# A helical minibinder against a Streptomyces aldolase

A glutamine on one of the target's helices is the landmark of this site, with the binder's aromatic rings gathered around it and a stretch of alanine-rich surface alongside. The target is the bifunctional 4-hydroxy-2-oxoglutarate aldolase/2-dehydro-3-deoxy-phosphogluconate aldolase of an unclassified Streptomyces.

Target sequence: MHQTTSGQPDPIDTTGDVREALSAYRVLPVVVTDDPHIAQPLAEALLAGGLPLLEITLRTPHALQVLAALRDVPGVSVGAGSVLNAQEAEAAIATGARYLVTPGYSRAVNDTARQAGIPVIAGVATATEMMRALDDGHDLVKYFPAGAGGPSALKALAAPLRGLRFVPTGGITAQSAAQWLQLESVVAVGGSWMVTPQLLSERSFSTVTELARGAVALAAQSRTPGQPPVGAGSSR

Starting 79-residue minibinder: SDEKEEAFQKALKKVKKLIKKLRKKGRGNLTRKDRKELRDARFELIEIFFSGGLPNNPKTKKQFSEMFREYMRLMRRRR

Folding the sequences together gives this model.
Amino acid sequence: MHQTTSGQPDPIDTTGDVREALSAYRVLPVVVTDDPHIAQPLAEALLAGGLPLLEITLRTPHALQVLAALRDVPGVSVGAGSVLNAQEAEAAIATGARYLVTPGYSRAVNDTARQAGIPVIAGVATATEMMRALDDGHDLVKYFPAGAGGPSALKALAAPLRGLRFVPTGGITAQSAAQWLQLESVVAVGGSWMVTPQLLSERSFSTVTELARGAVALAAQSRTPGQPPVGAGSSR
Amino acid sequence: SDEKEEAFQKALKKVKKLIKKLRKKGRGNLTRKDRKELRDARFELIEIFFSGGLPNNPKTKKQFSEMFREYMRLMRRRR
């Protein structure tokens, strides 16, 4: 079904960019693994759970091989996370990353990606970095590490920063995700609770699917009554 | 330092030689074996570059980015 069916395109190709895709799915699995052999069953499990976007962090020696294997699975959009410099950006892009995610704000990474036509979800933690992102034309950033200040800190930081939306990441759990998703400025959350290293090493893909379905259901329930759906360009 | 750079230069030569060979062969004529050989050589180069402190060396940094651009030109669909 998801292999070569004409009805299951890459979600970024369908929506036009990663920002609209994140608005539609609202949960971004953040994956840490060194084993390329699990790439296909992992992708299939996430798709079965309703989460076609994922981020592979560049924190393991074989992370780029994992990314390459995921790039071959139909229906999935894979990004590279923990991208620290221009050369890592270049390697990830050459391997097939559809977007980059950085832990902090790096103009070197941003410029490399822009030249290659690849979007970046740049990491920010402070008002100064958020203002820099706005000045540079970003409208969606990663708030990282989210758990340090919690949703109240982000709400305070975001209040004066019109036009900026967030993907809080770091320390978010199944139990805490709703608090983040209820914030008007939050488009999606990044998290690993459905794709922990332990689940992956044990090859517990039915559990990955179950947790992904739970995340999708949680996201569907977290919209504030009377507000338009996030990603208004997709007519929800 | 010299040993790290020597390993990098050897791996870089291998990748560049493969890119040149495959460009002459033509992108439409690349076999599965050709693509795997280039992929493996490229991953070896990447591993050496990042494990050895070479990203802080201006020469090797420039060479790595030049290889990236050559690879992208090979793999880009023609117009």

The structures, and whether each mutation helps or hurts binding, are computed predictions that no measurement has checked.

From the binder's second helix, Phe43 lies against target Leu64 and Ala68, while Phe49 and Phe50 meet that glutamine, Gln87. The third helix covers target Gln87, Glu90, Ile93 and Ala94. Each variant mutates the best binder so far, the incumbent, and is compared with it.

## Lys33 to Ala

Lys33, in the binder's second helix, has no lasting contact with the target. With alanine there, the variant ranks about the same and is not kept. Alanine makes no steady contact either, so the position appears to lie outside the interface.

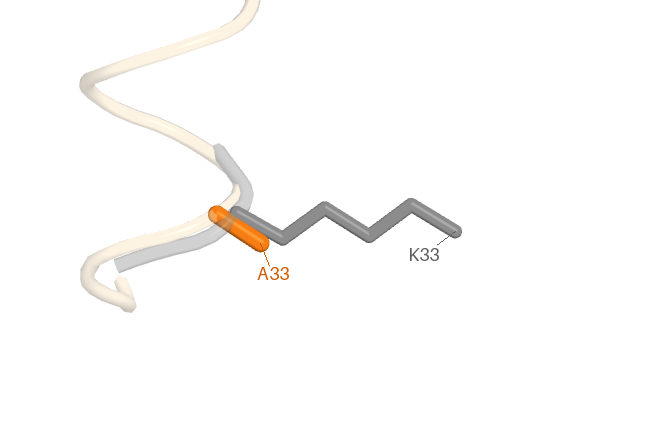
Lys33 to Ala, with the old side chain gray and the new orange; target residues, blue in other close-ups, are too distant to draw. Only one of the repeated predictions is pictured each time, with dashes for its possible hydrogen bonds; only those that persist from model to model count as bonds in the text.

## Phe50 to His

Binder Phe50 rests against target Gln87 and Glu88. Histidine in its place ranks worse. The variant cannot be placed confidently on the target; a smaller, more polar ring probably covers this surface less well.

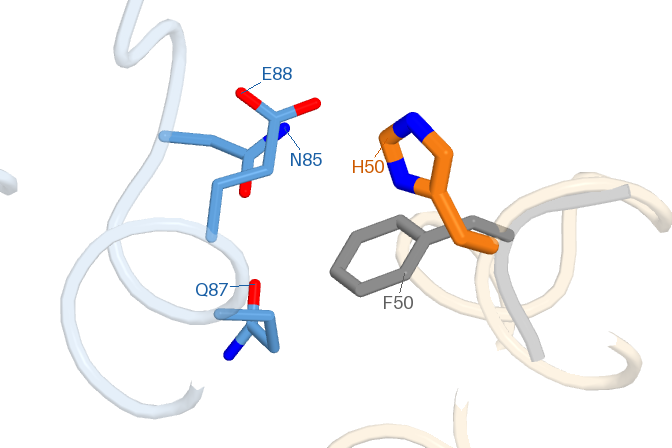
Phe50 to His, overlaid on the incumbent's pose beside target Asn85, Gln87 and Glu88.

## Ile46 to Ala

Ile46, a turn earlier, only grazes target Leu64 and Ala91. The predicted effect of trimming it to alanine is negative. No reliable pose emerges, suggesting that isoleucine fills more useful space than its light contacts imply.

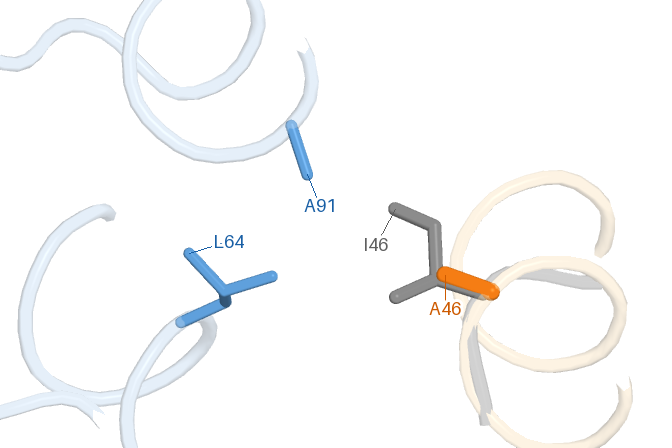
Ile46 to Ala, overlaid near target Leu64 and Ala91.

## Arg42 to Glu

This mutation reverses the charge of Arg42, which brushes target Ala94 and Thr95 from the second helix. The variant ranks worse. Its placement is uncertain, but an acid may be costly to shield from water beside these small, uncharged residues.

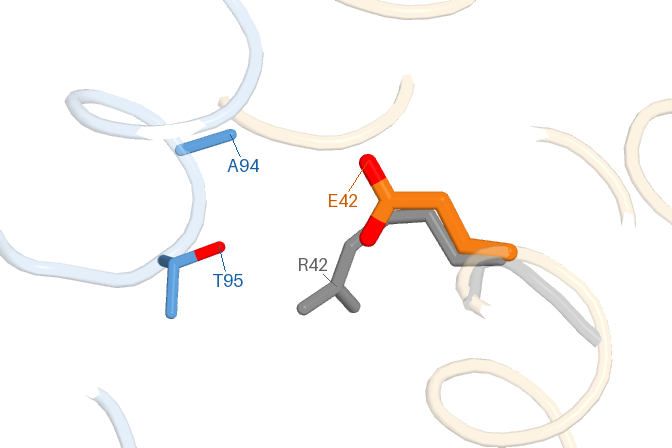
Arg42 to Glu, overlaid near target Ala94 and Thr95.

## Phe49 to Leu and Phe68 to Val

Binder Phe49 leans on target Gln87, and Phe68, in the third helix, covers target Glu90, Ile93 and Ala94. Exchanging both for smaller aliphatic residues has a negative predicted effect. The model finds no convincing arrangement; lost aromatic packing is plausible, though neither mutation can be blamed individually.

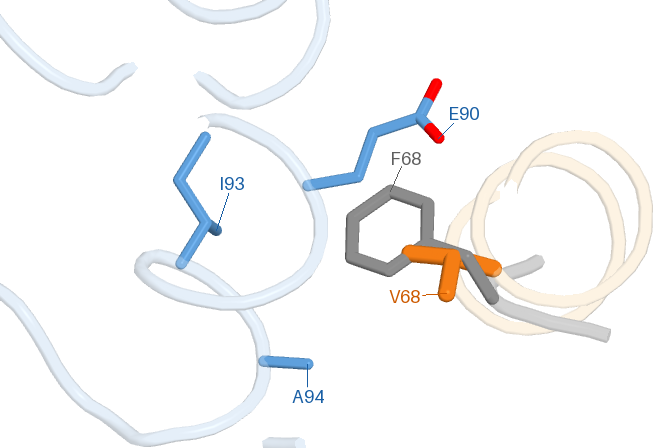
Phe68 to Val, with target Glu90, Ile93 and Ala94.

## Phe49 to Tyr

Here the Phe49 ring, which meets target Gln87, gains a hydroxyl. The variant ranks worse and has no dependable pose. The added polar group may lack room or a hydrogen-bond partner.

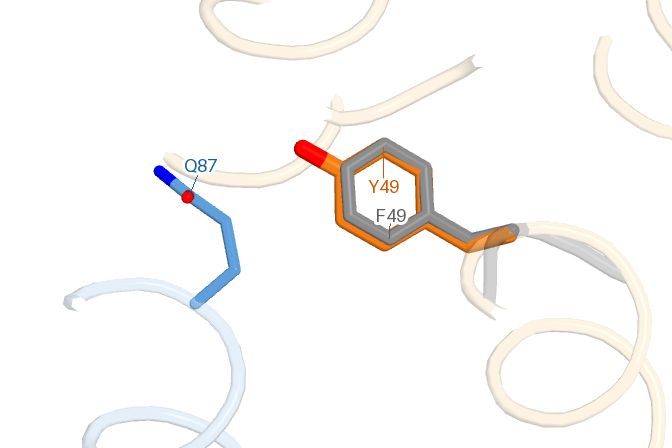
Phe49 to Tyr, overlaid beside target Gln87.

## Arg39 to His and Phe50 to Asp

In the second helix, Arg39 has no steady partner, whereas Phe50 contacts target Gln87 and Glu88. Together the mutations rank worse, leaving the pose unresolved. Aspartate near target Glu88 could be repelled, but its effect is not separated from the histidine's.

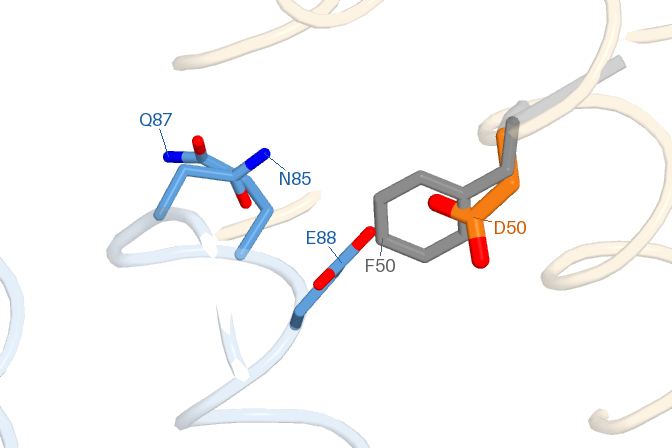
Phe50 to Asp, overlaid near target Asn85, Gln87 and Glu88.

## Phe43 to Lys and Phe64 to Arg

Positive charges replace binder Phe43, on target Leu64 and Ala68, and third-helix Phe64, on target Gln87. The predicted effect is negative, so the starting design remains the incumbent. No trustworthy complex results, and either charge might be poorly accommodated where a ring packed.

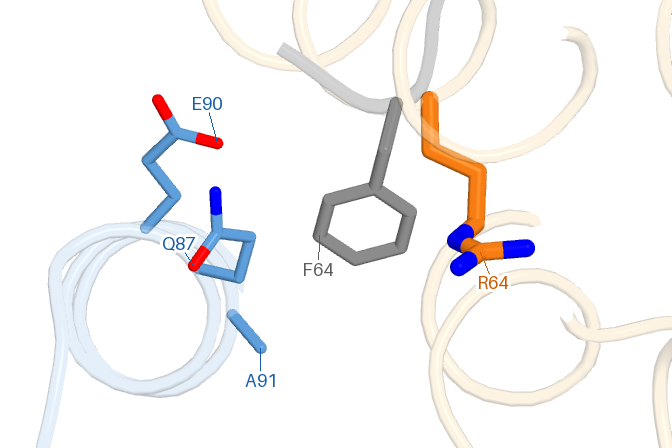
Phe64 to Arg, with target Gln87, Glu90 and Ala91.

## Pro55 to Leu

Pro55 sits in a binder loop without consistently reaching the target. Leucine ranks better, and this variant becomes the incumbent. Leu55 settles against target Asn85 and Gln87, apparently extending the packing around the glutamine; removing proline may also free the loop.

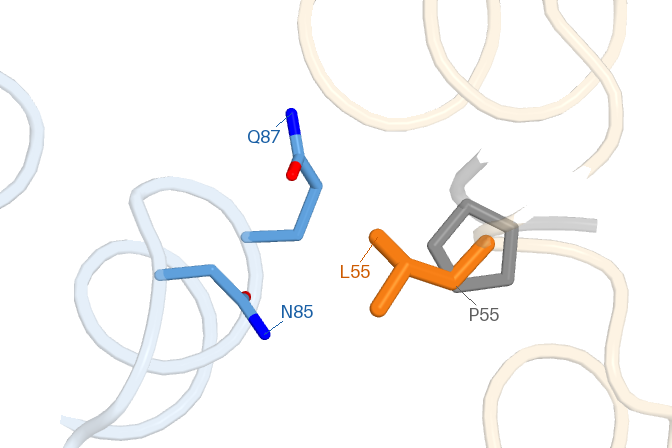
Pro55 to Leu, with target Asn85 and Gln87.

## Met72 to Arg

Met72, in the third helix, makes no stable target contact. With arginine, the predicted effect is strongly negative. The binder has no well-defined placement, and the contacts do not explain the loss.

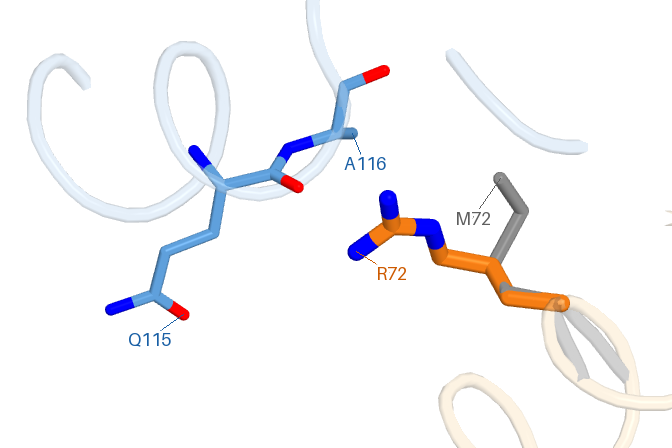
Met72 to Arg, overlaid near target Gln115 and Ala116.

## Phe68 to Trp

Tryptophan enlarges the binder ring that covers target Glu90, Ile93 and Ala94. This variant ranks far worse. Without a reliable pose, the best guess is that indole is too bulky for the space between the helices.

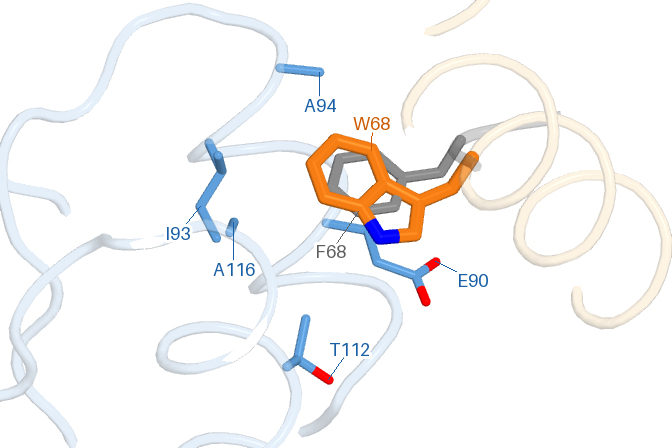
Phe68 to Trp, with target Glu90, Ile93, Ala94, Thr112 and Ala116.

## Phe64 to Met

Binder Phe64, against target Gln87, becomes a flexible but still nonpolar methionine. The result ranks far worse, with its docking uncertain. Hydrophobicity alone seems insufficient, and the flat, rigid ring probably matters.

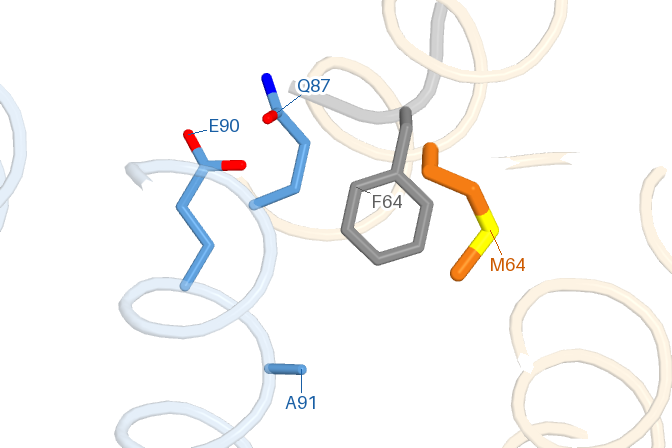
Phe64 to Met, with target Gln87, Glu90 and Ala91.

## Glu47 to Leu and Met72 to Arg

Glu47, in the second helix, just skims target Gln65, while binder Met72 has no regular partner. The pair ranks far better, and both mutations join Leu55 in the incumbent.

Leu47 lies against target Gln65, and Arg72 forms a salt bridge with target Glu90. Binder Phe43 and Phe50 pick up packing against target Leu64. In exchange, Leu55 leaves target Asn85, and hydrogen bonds disappear from binder Arg42 to the target's Ala94 backbone and from binder Ser65 to target Glu90.

Since Arg72 alone ranks far worse, Leu47 makes the difference in this background, perhaps by seating the second helix so that the arginine finds a partner. Leu47 alone is untested, so whether Arg72 adds anything remains open.

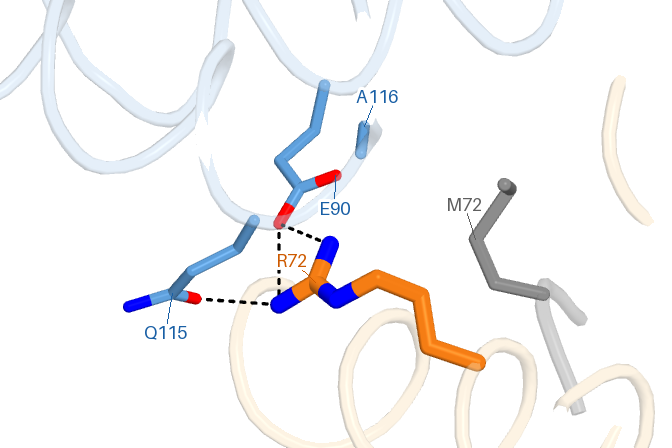
Met72 to Arg in the double variant, with target Glu90, Gln115 and Ala116.

## Phe50 to Asn

Binder Phe50 now spans target Leu64, Gln87, Glu88 and Ala91. Asparagine has a large negative predicted effect and yields no credible pose. As with histidine and aspartate, a smaller polar group seems unable to replace the phenyl ring.

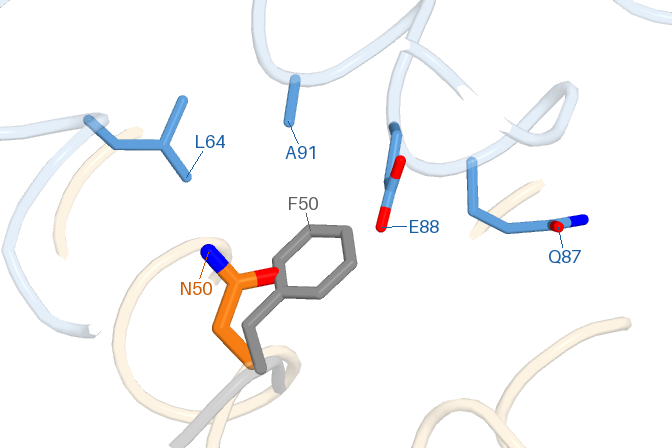
Phe50 to Asn, overlaid among target Leu64, Gln87, Glu88 and Ala91.

## Arg39 to Trp

In the incumbent, Arg39 lies near another positive charge, target Arg71. Tryptophan leaves the ranking essentially unchanged and is not carried forward. It contacts target Ala68, Arg71 and Thr95 and hydrogen-bonds to the Ala94 backbone, yet these additions bring no evident gain, for reasons the contacts do not reveal.

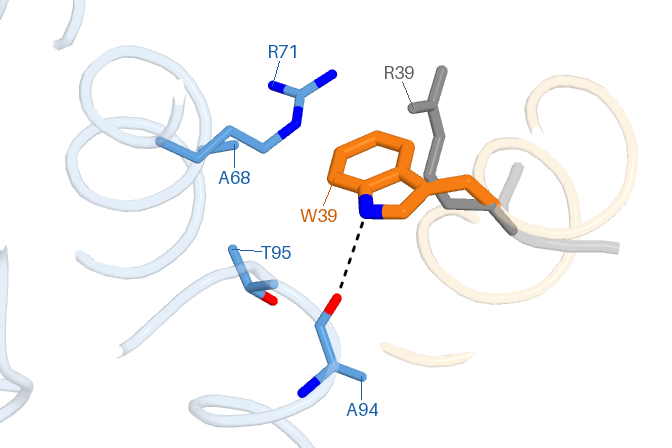
Arg39 to Trp, with target Ala68, Arg71, Ala94 and Thr95.

## Leu55 to Val

Valine shortens the loop residue that touches target Gln87. The variant ranks far worse. Like the original proline, Val55 keeps no steady hold on the target, suggesting that leucine's reach is what counts.

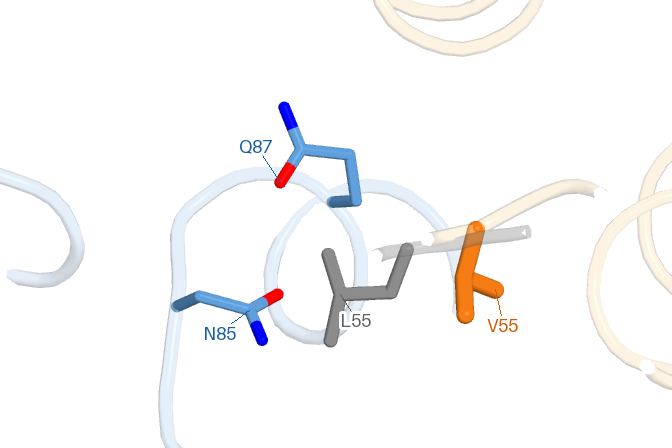
Leu55 to Val, with target Asn85 and Gln87.

## Phe43 to His

Binder Phe43 nestles among target Leu64, Gln65, Ala68 and Thr95. For histidine, the predicted effect is sharply negative. Of those contacts only Thr95 survives, probably because a polar ring suits the leucine and alanine surface poorly.

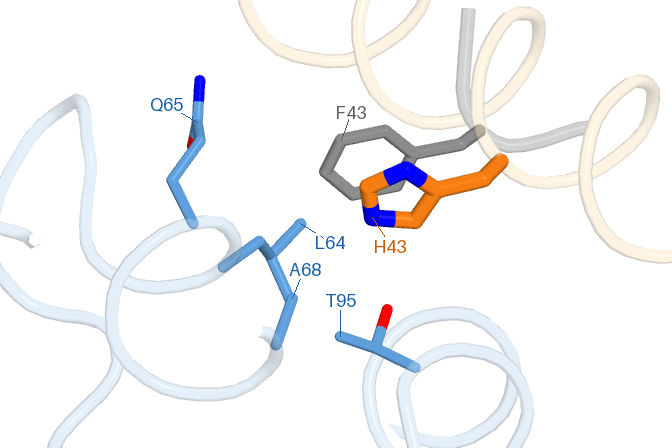
Phe43 to His, with target Leu64, Gln65, Ala68 and Thr95.

## Arg42 to Phe

Binder Arg42 now makes only glancing contact with target Ala94. Phenylalanine ranks better and is kept. Its ring rests on Ala94, and, given the glutamate result, nonpolar packing seems preferable to either charge here. Elsewhere, binder Arg39 gains a salt bridge to target Asp72, Ser65 regains its hydrogen bond to target Glu90, and Phe68 picks up target Ile93. Binder Arg72 loses its bridge to Glu90.

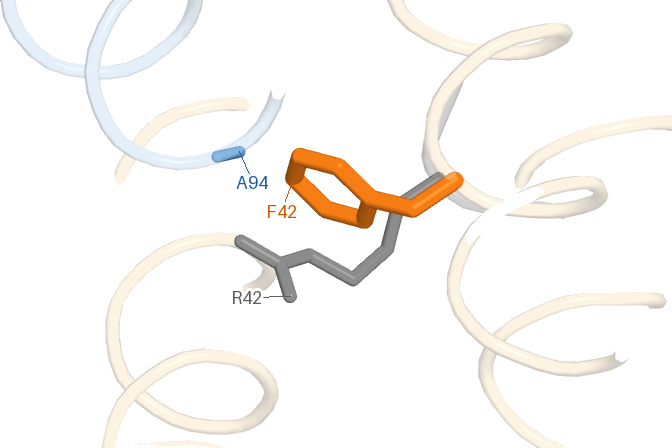
Arg42 to Phe, with target Ala94.

## The final design and what the target favors

This incumbent is the best design overall. It carries Arg42 to Phe, Glu47 to Leu, Pro55 to Leu and Met72 to Arg, ranks far better than the start, and has a confidently predicted interface.

Final sequence: SDEKEEAFQKALKKVKKLIKKLRKKGRGNLTRKDRKELRDAFFELILIFFSGGLLNNPKTKKQFSEMFREYRRLMRRRR

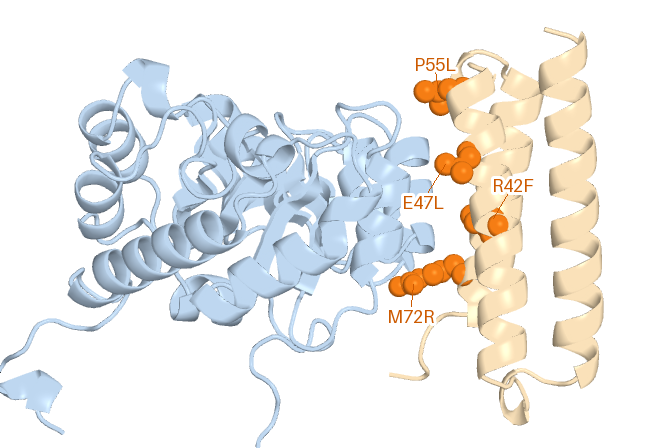
The final complex, with the target pale blue, the binder pale orange and side chains changed from the start as orange spheres.

The predictions favor a largely nonpolar collar around target Gln87, built from binder Phe49, Phe50 and Phe64, with a leucine's reach at position 55. Binder Lys61 also lies against the glutamine, and Ser65 hydrogen-bonds to it and to target Glu90.

Across the neighboring surface, they favor binder Phe43 over target Leu64 and Ala68, Ile46 on target Ala91, Leu47 on target Gln65, and Phe42 and Phe68 on target Ala94. Arginines fit at the rim, though their individual value is unproven: binder Arg39 pairs with target Asp72, while binder Arg72 and Arg76 hydrogen-bond to the target backbone at Ala116 and Gln115, respectively.

The predictions disfavor polar or smaller replacements in the packed center, an acid at binder position 42, and Arg72 without Leu47. Even conservative swaps to Tyr49, Met64 or Trp68 rank worse, so this surface appears to want phenylalanine's shape as well as its hydrophobicity.